# Mutating an antibody against ClpS

A phenylalanine sits on a loop of the ATP-dependent Clp protease adapter protein ClpS from Paracoccaceae, next to a pair of aspartates. The binder facing this site is an antibody Fv.

Target sequence: MSEKVVLLPKTATRSAPARPALHRVLLVNDDFTPRDFVVTVLGAVFRMGPERARGVMLTAHRRGCCVVAVFTREVAETKAGQATAMGTRAGYPLRFTTEPEC

Starting design: VH: EVKLQESGPGLVAPSQSLSITCTVSGFSLSSNIFNWVRQPPGKGLEWLGMIYALGGKKYNSALKSRLSISKDNSKSQVFLKMNSLQTDDTARYYCARLKFFDPDTIEYYWGQGTSVTVSS VL: DIELTQSPASLAVSLGQRATISCRASKSNPSRVNTYLFWYQQKPGQPPKLLIYLVSKRASGVPDRFWGSGSGTDFTLNIHPVEEEDAATYYCQHLLDGVFTFGAGTKLEIK

The predicted pose of the binder on its target:
């Protein structure tokens, strides 16, 4: 499952700028973080509506992980770090990771 | 100096209810997960359930209908209630604290346990 | 429900030798998920003491002679060299699908 959240600029003077290194953000399932808390984090950090957030959380539960969003590398890493930190502050092992989109 | 101290009734008649209190000192209950585990004499460990920092709970499915876990943050106490006791509920009952410092770093500390005997 | 099969049920090992204790889960984690597999030591009259978490990470204060390994459904605790103080019962514990499950225990004796 993947979600596309990054739009490249429409205008360029010639060929498009060198393609940015896109990275996907993944929610990694764990068995300690309550489902409602996961939904809250997805809404707060990724602006995800509650129905879509539940779908992502359920996919992560079933498959181990789920793609949440795609950004440039720096943005993806920042968002994953913010979401993970929310879990740590609440005492949960909630993990968001990044990897190249390819 | 983190301490977990279980206190309970010691001896309980069959069909009665068990209440055990885990009193915590040295840290707040926030951002910690608490487990209840029991061990019958000479037997292995059995997980009973847990309570999350934000109050969500999970129970051993075989015992779920008889168990209730709760906590009082202002008193730094975690509670276990178990109904309809039978003699095979005789065990040492432990509370244990699980803390995640990050997704890969865990501290897990056990109390000394309290012995409960279910007998006429 | 997840089952943990722990073997052997008892083990006698000479001082200085290696003890190997096996824990097999009836179900494996999905890929990329942390495996919450724990090893505990319990001596008579004492609460369990955490030795290993996340399959292979030593808890604070646990000597290097204890080490865990494994993946999928098969996990081991190794003790090398075995010392007198290691006589105890050892338990594995697995968290999967929000449920903690204990193995039945392995009694280690020093011969």
């Amino acid at each position: 499952m993947s979600e596309k959240v990054v739009l490249l600029p429409k205008t360029a003077t010639r060929s498009a700028p060198a393609r940015p290194a896109l990275h996907r953000v993944l929610l990694v399932n764990d068995d300690f973080t309550p489902r409602d808390f996961v939904v809250t984090v997805l809404g707060a950090v990724f602006r995800m509506g509650p129905e879509r957030a539940r779908g992502v959380m359920l996919t992560a539960h079933r498959r181990g992980c789920c793609v949440v969003a795609v950004f440039t590398r720096e943005v993806a890493e920042t968002k994953a770090g913010q979401a993970t930190a929310m879990g740590t502050r609440a005492g949960y092992p909630l993990r968001f990771t990044t990897e190249p989109e390819c | 100096e983190v301490k977990l101290q279980e206190s309970g009734p010691g001896l309980v008649a069959p069909s009665q209810s068990l209440s055990i209190t885990c009193t915590v000192s040295g840290f707040s209950l926030s951002s910690n997960i608490f487990n209840w585990v029991r061990q019958p004499p000479g037997k292995g460990l059995e997980w009973l359930g847990m309570i999350y920092a934000l109050g969500g709970k999970k129970y051993n499915s075989a015992l779920k209908s008889r168990l209730s876990i709760s906590k009082d943050n202002s008193k730094s106490q975690v509670f276990l209630k178990m109904n309809s006791l039978q003699t095979d509920d005789t065990a040492r009952y432990y509370c244990a604290r699980l803390k995640f410092f990050d997704p890969d770093t865990i501290e897990y500390y056990w109390g000394q346990g309290t012995s409960v005997t279910v007998s006429s | 429900d997840i089952e943990l099969t722990q073997s052997p049920a008892s083990l006698a090992v000479s001082l200085g030798q290696r003890a190997t204790i096996s824990c097999r889960a009836s179900k494996s984690n999905p890929s990329r998920v942390n495996t919450y597999l724990f090893w505990y030591q319990q001596k008579p009259g004492q609460p369990p003491k955490l030795l290993i978490y996340l399959v292979s990470k030593r808890a604070s204060g646990v000597p290097d002679r204890f080490w865990g390994s494994g993946s999928g459904t098969d996990f081991t605790l190794n003790i090398h060299p075995v010392e007198e103080e290691d006589a105890a019962t050892y338990y594995c514990q697995h968290l999967l699908d929000g449920v903690f499950t204990f193995g039945a225990g392995t009694k280690l004796e020093i011969k």

Numbering runs sequentially along each chain, not by an antibody scheme. All structures and binding outcomes here are computed predictions, and none comes from an assay.

At the start, that phenylalanine, target F32, lies among heavy-chain Y52, L98 and F100 and light-chain Y36, L95 and F100. Each trial mutates the best design so far, called the reference, which changes only when a variant improves on it.

## Light-chain V33P

What is the expected effect of light-chain V33P on binding? Essentially none.

In CDR-L1, valine rests against target G64, whereas proline meets target V28. Neighbouring light-chain R32 trades its salt bridge with target E99 for one with target D31, so gains and losses may cancel.

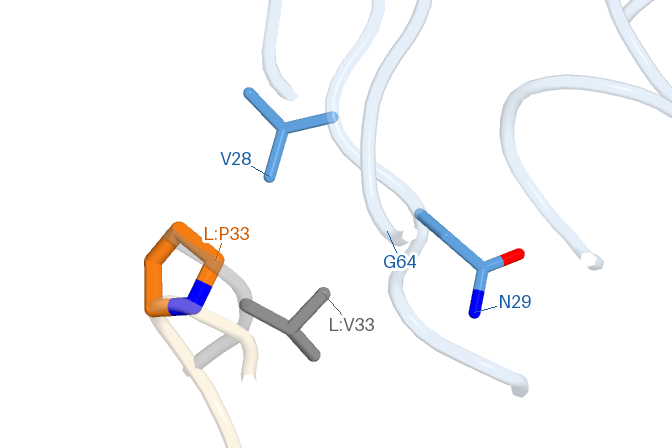
Light-chain V33P near target V28, N29 and G64, with the old side chain gray, the new one orange and target residues blue. Throughout, dashed lines are the polar contacts of just the one model drawn; the text follows the consensus of the predictions, so the two can differ.

## Light-chain Y36K+G98P

What is the predicted effect of light-chain Y36K+G98P? Neutral.

Lysine keeps the tyrosine's contacts with target F32 and P93, plausibly through its long hydrocarbon stem. Proline in CDR-L3 gives up only a glancing touch on target D31. Nearby binder residues gain contacts with that aspartate while CDR-L1 loses others.

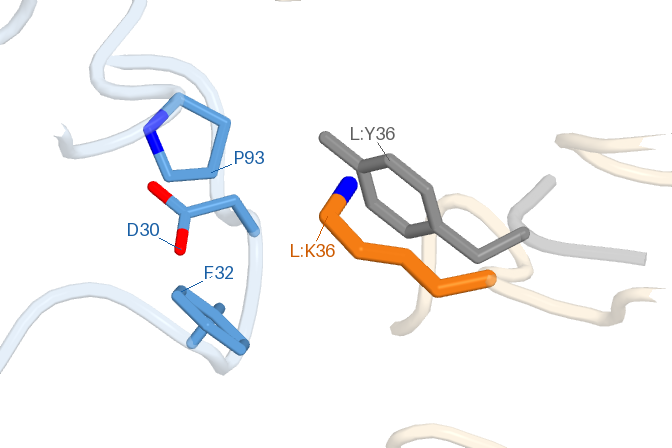
Light-chain Y36K with target D30, F32 and P93.

## Heavy-chain Y52F + light-chain R32H

Could heavy-chain Y52F + light-chain R32H tighten the hold on the target? No, the predicted hold is looser.

Phenylalanine still meets target F32 and Y92, but loses target P34 and lacks the hydroxyl that bonds to the F32 backbone. Histidine gives up the arginine's contacts with target C65 and E99. Those also vanish in both neutral trials, which suggests, without proving, that the tyrosine is the costlier loss.

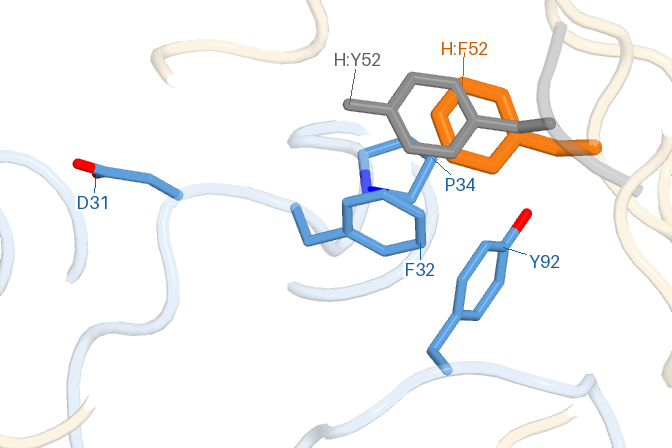
Heavy-chain Y52F with target D31, F32, P34 and Y92.

## Heavy-chain F100M+D104Y

How is heavy-chain F100M+D104Y expected to affect binding? It is expected to diminish binding greatly.

In the reference's CDR-H3, the phenylalanine lies against target F32, Y92 and P93, and the aspartate pairs with target R95. The variant cannot be placed reliably, and this trial alone cannot separate losing the ring from losing the charge.

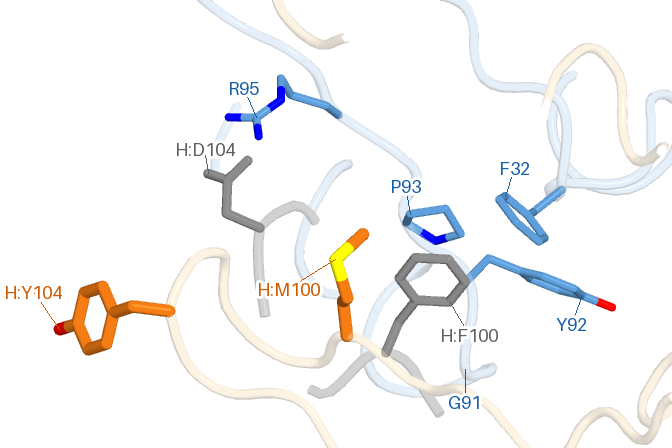
Heavy-chain F100M+D104Y laid onto the reference pose, near target F32, Y92, P93 and R95.

## Heavy-chain L54D + light-chain L96R

What is the computed effect of heavy-chain L54D + light-chain L96R? Negative.

Heavy-chain L54 covers target F37 and Y92. The variant binds in a different pose, its aspartate meeting target V28 and forming a salt bridge with target R95. The light-chain position stays marginal, brushing target G91 instead of D31. A charge probably suits the aromatic patch poorly, though neither mutation is tested alone.

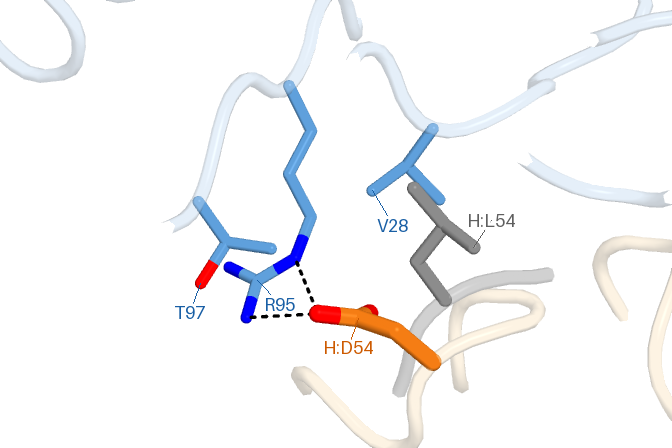
Heavy-chain L54D near target V28, R95 and T97, with the old binder laid onto the new pose.

## Heavy-chain F100M

Could heavy-chain F100M alone give a tighter hold? No, the modelled hold is far looser.

Even with heavy-chain D104 retained, no dependable pose emerges. Methionine is hydrophobic but flexible, so the surface formed by target F32, Y92 and P93 seems to need a broad, rigid ring.

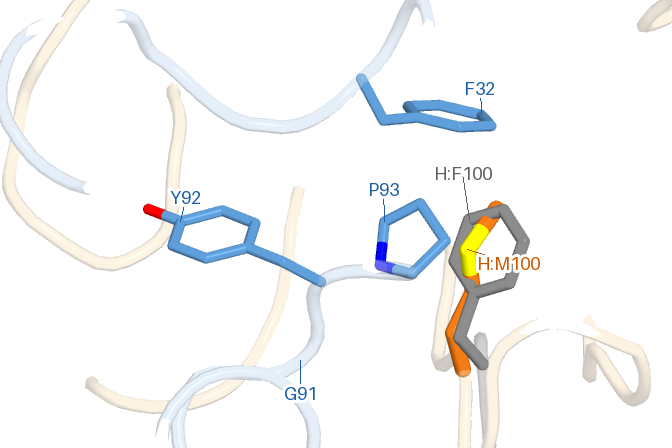
Heavy-chain F100M with target F32, G91, Y92 and P93.

## Light-chain P30Y+R32W

What should we expect from light-chain P30Y+R32W? Binding is expected to stay about the same.

Tyrosine keeps the proline's contacts with target R63 and G64 and adds a hydrogen bond to the target R62 backbone. Tryptophan spreads over target R63, G64 and C65 but forfeits the salt bridge to target E99. The added contacts may merely offset that loss.

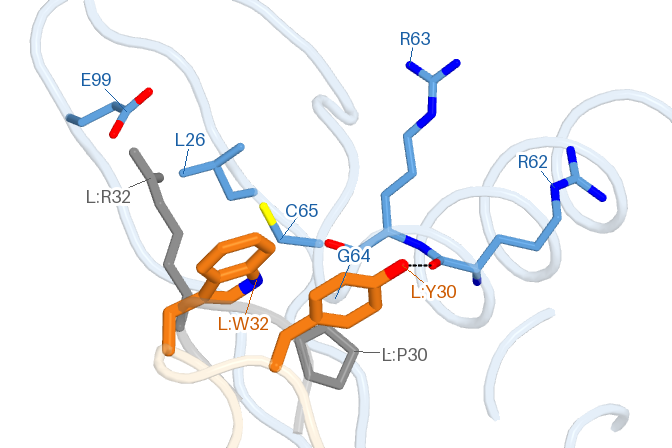
Light-chain P30Y+R32W with target R62, R63, G64, C65 and E99.

## Light-chain L95E

What is the predicted effect of light-chain L95E, in brief? Strongly negative.

This CDR-L3 leucine presses against target D31 and F32, and the variant has no trustworthy pose. Glutamate would probably bury a negative charge beside both a nonpolar ring and another acid.

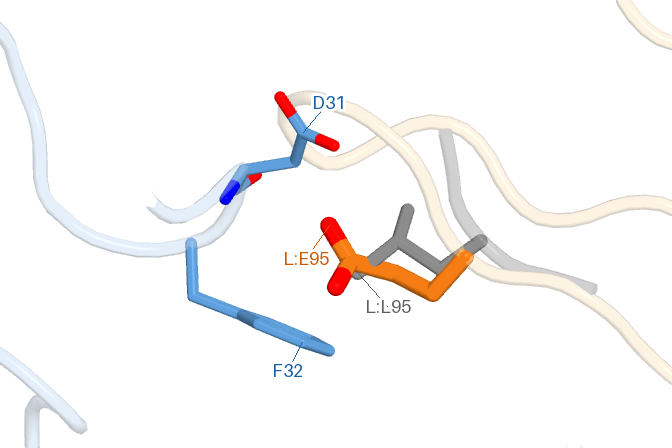
Light-chain L95E laid onto the reference pose, beside target D31 and F32.

## Heavy-chain S31G+D102S

Could heavy-chain S31G+D102S strengthen the grip? Yes, a tighter hold is predicted, and this becomes the reference.

Both positions are peripheral before and after: the first grazes target R89 and G91, the second target T88. Heavy-chain M50 now reaches target F32, but it also does so in the neutral first two trials. The contacts do not explain the gain, and neither mutation can take sole credit.

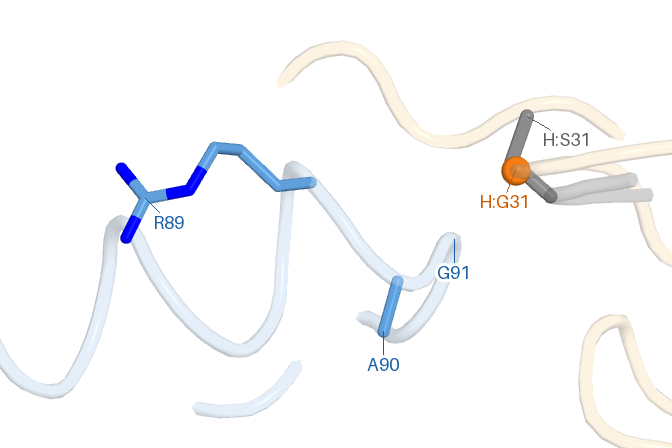
Heavy-chain S31G with target R89, A90 and G91.

## Light-chain G98A

What is light-chain G98A expected to do to binding? It is expected to have no appreciable effect.

Alanine, like glycine, only skims target D31. Its methyl group apparently fits without adding anything useful.

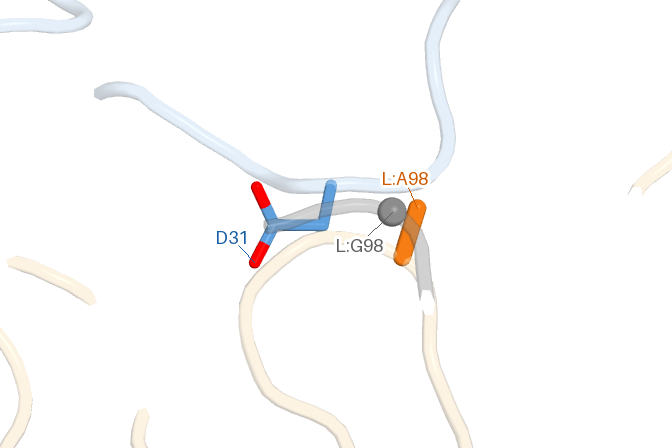
Light-chain G98A beside target D31.

## Light-chain Y36H+G98L

What is the modelled effect of light-chain Y36H+G98L? Negative.

Histidine retains the contacts with target F32 and P93, while leucine newly reaches target F32 and P34, so the contacts offer no clear cause. The smaller, more polar ring may fit less well, or leucine may crowd the loop.

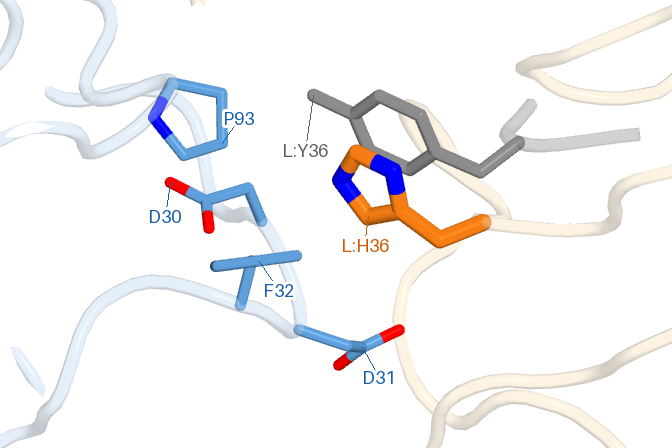
Light-chain Y36H with target D30, D31, F32 and P93.

## Light-chain S31N

Could light-chain S31N give a tighter hold? Yes, the computed hold is tighter, and the mutation joins the reference.

Serine hardly reaches target R63 and G64. The longer asparagine lies against R63 and hydrogen-bonds to the target R62 backbone. Light-chain R32 also gains a salt bridge with target D31 and a bond to the target H61 backbone. The amide plausibly helps anchor CDR-L1 at this helix end.

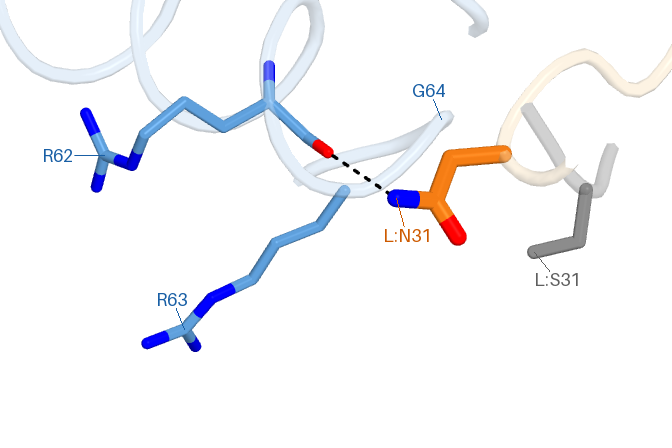
Light-chain S31N near target R62, R63 and G64, with the old binder laid onto the new pose.

## Heavy-chain Y52D

What is the expected effect of heavy-chain Y52D? It is expected to diminish binding.

Tyrosine bonds to the target F32 backbone and nestles among target F32, P34 and Y92. Aspartate only brushes the latter two, and seems too short to replace the ring in this pose.

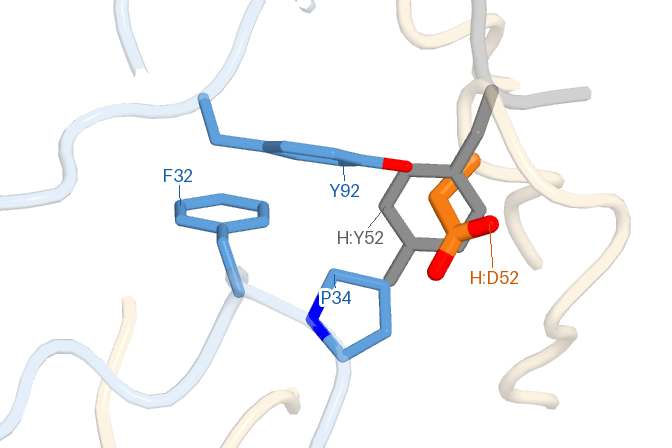
Heavy-chain Y52D with target F32, P34 and Y92.

## Heavy-chain Y52G+F100N

Briefly, what is the predicted effect of heavy-chain Y52G+F100N? Strongly negative.

Two rings that contact target F32 and Y92 disappear, and the binder's placement becomes uncertain. The result fits the earlier sensitivity of heavy-chain F100, although glycine may add to the damage.

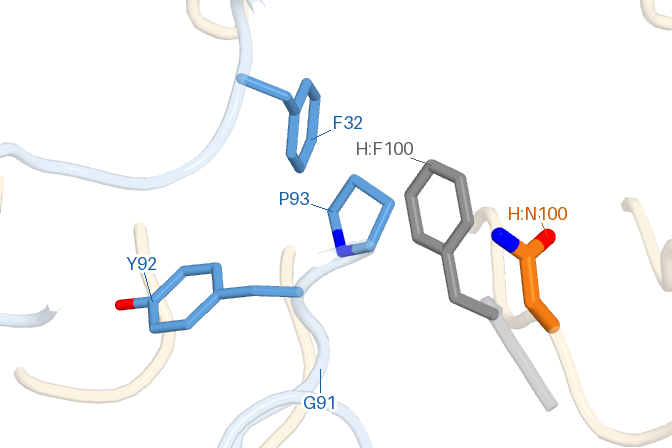
Heavy-chain F100N laid onto the reference pose, near target F32, G91, Y92 and P93.

## Heavy-chain N32V+Y52D

Could heavy-chain N32V+Y52D tighten the hold? Yes, the predicted hold is tighter, and both mutations are carried forward.

The pose shifts. Valine lightly touches target A90 and G91, where asparagine makes no lasting contact. Aspartate gives up the tyrosine's bond to target F32 but lies against target A90 and hydrogen-bonds to target Y92. Heavy-chain I33 and M50 also meet Y92, and heavy-chain A53 pairs backbones with target A90.

Y52D alone does worse on the same reference, so its value depends on N32V, perhaps because valine favors a pose that puts the short aspartate within reach. Valine alone is untested.

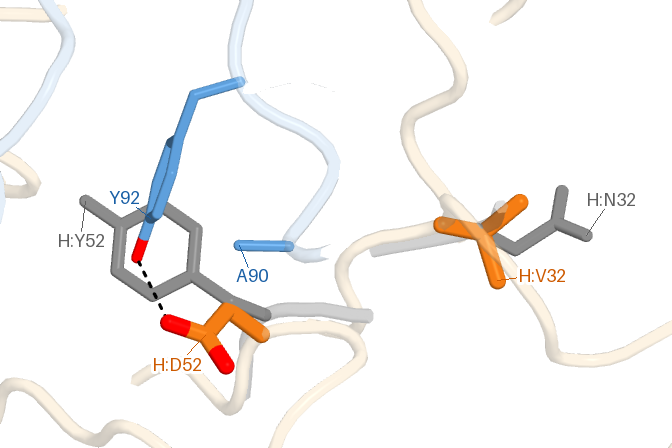
Heavy-chain N32V+Y52D near target A90 and Y92, with the old binder laid onto the new pose.

## Light-chain L95V+G98F

How is light-chain L95V+G98F expected to affect binding? It is expected to diminish binding sharply.

Valine still touches target F32. Phenylalanine spreads along target D31 to P34, and its backbone bonds to target D31 where glycine's bonds to F32. The pose shifts, and heavy-chain I33 and M50 lose target Y92. The bulky ring may disturb the heavy chain's fit, but shortening the leucine could also contribute.

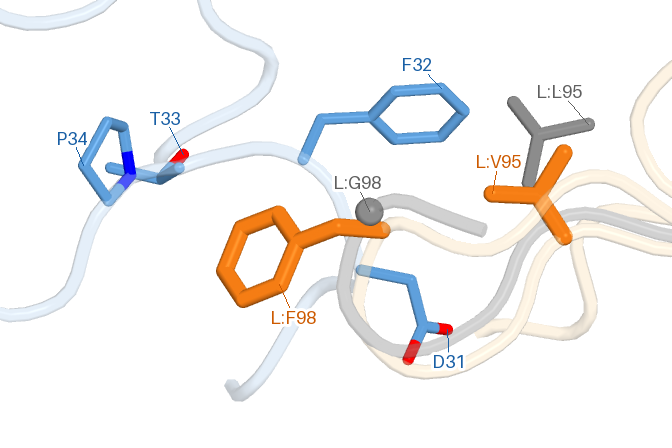
Light-chain L95V+G98F near target D31, F32, T33 and P34, with the old binder laid onto the new pose.

## Heavy-chain S31G+N32V+Y52D+D102S + light-chain S31N

The best design carries these five mutations. It is predicted to bind far better than the start, with a confidently modelled interface.

Final design: VH: EVKLQESGPGLVAPSQSLSITCTVSGFSLSGVIFNWVRQPPGKGLEWLGMIDALGGKKYNSALKSRLSISKDNSKSQVFLKMNSLQTDDTARYYCARLKFFSPDTIEYYWGQGTSVTVSS VL: DIELTQSPASLAVSLGQRATISCRASKSNPNRVNTYLFWYQQKPGQPPKLLIYLVSKRASGVPDRFWGSGSGTDFTLNIHPVEEEDAATYYCQHLLDGVFTFGAGTKLEIK

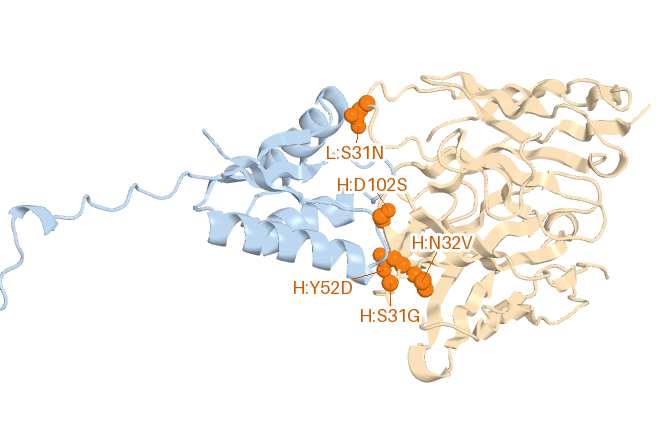
The whole final complex, with the target pale blue, the binder pale orange and side chains that differ from the start as orange spheres.

## What ClpS wants from a binder

The predictions favor a largely nonpolar enclosure for target F32, built from heavy-chain I33, L98 and F100 and light-chain Y36, L95 and F100. The clearest preferences are phenylalanine over methionine at heavy-chain 100 and leucine over glutamate at light-chain 95.

Around target A90 and Y92, they favor a heavy-chain 52 side chain that both packs and hydrogen-bonds: tyrosine in the original pose or, better, aspartate accompanied by heavy-chain V32. Heavy-chain G31 and S102 help as a pair. Light-chain N31 helps when introduced, although its contacts are not prominent in the final pose, and nearby CDR-L1 positions tolerate change.

Light-chain D97 and G98 hold the target's D31–F32 backbone. The predictions argue for keeping light-chain 98 small and heavy-chain 54 nonpolar, though the warnings against bulk and charge there come only from paired mutations. They also caution against adding contacts for their own sake, since a side chain that touches more of the target need not improve predicted binding.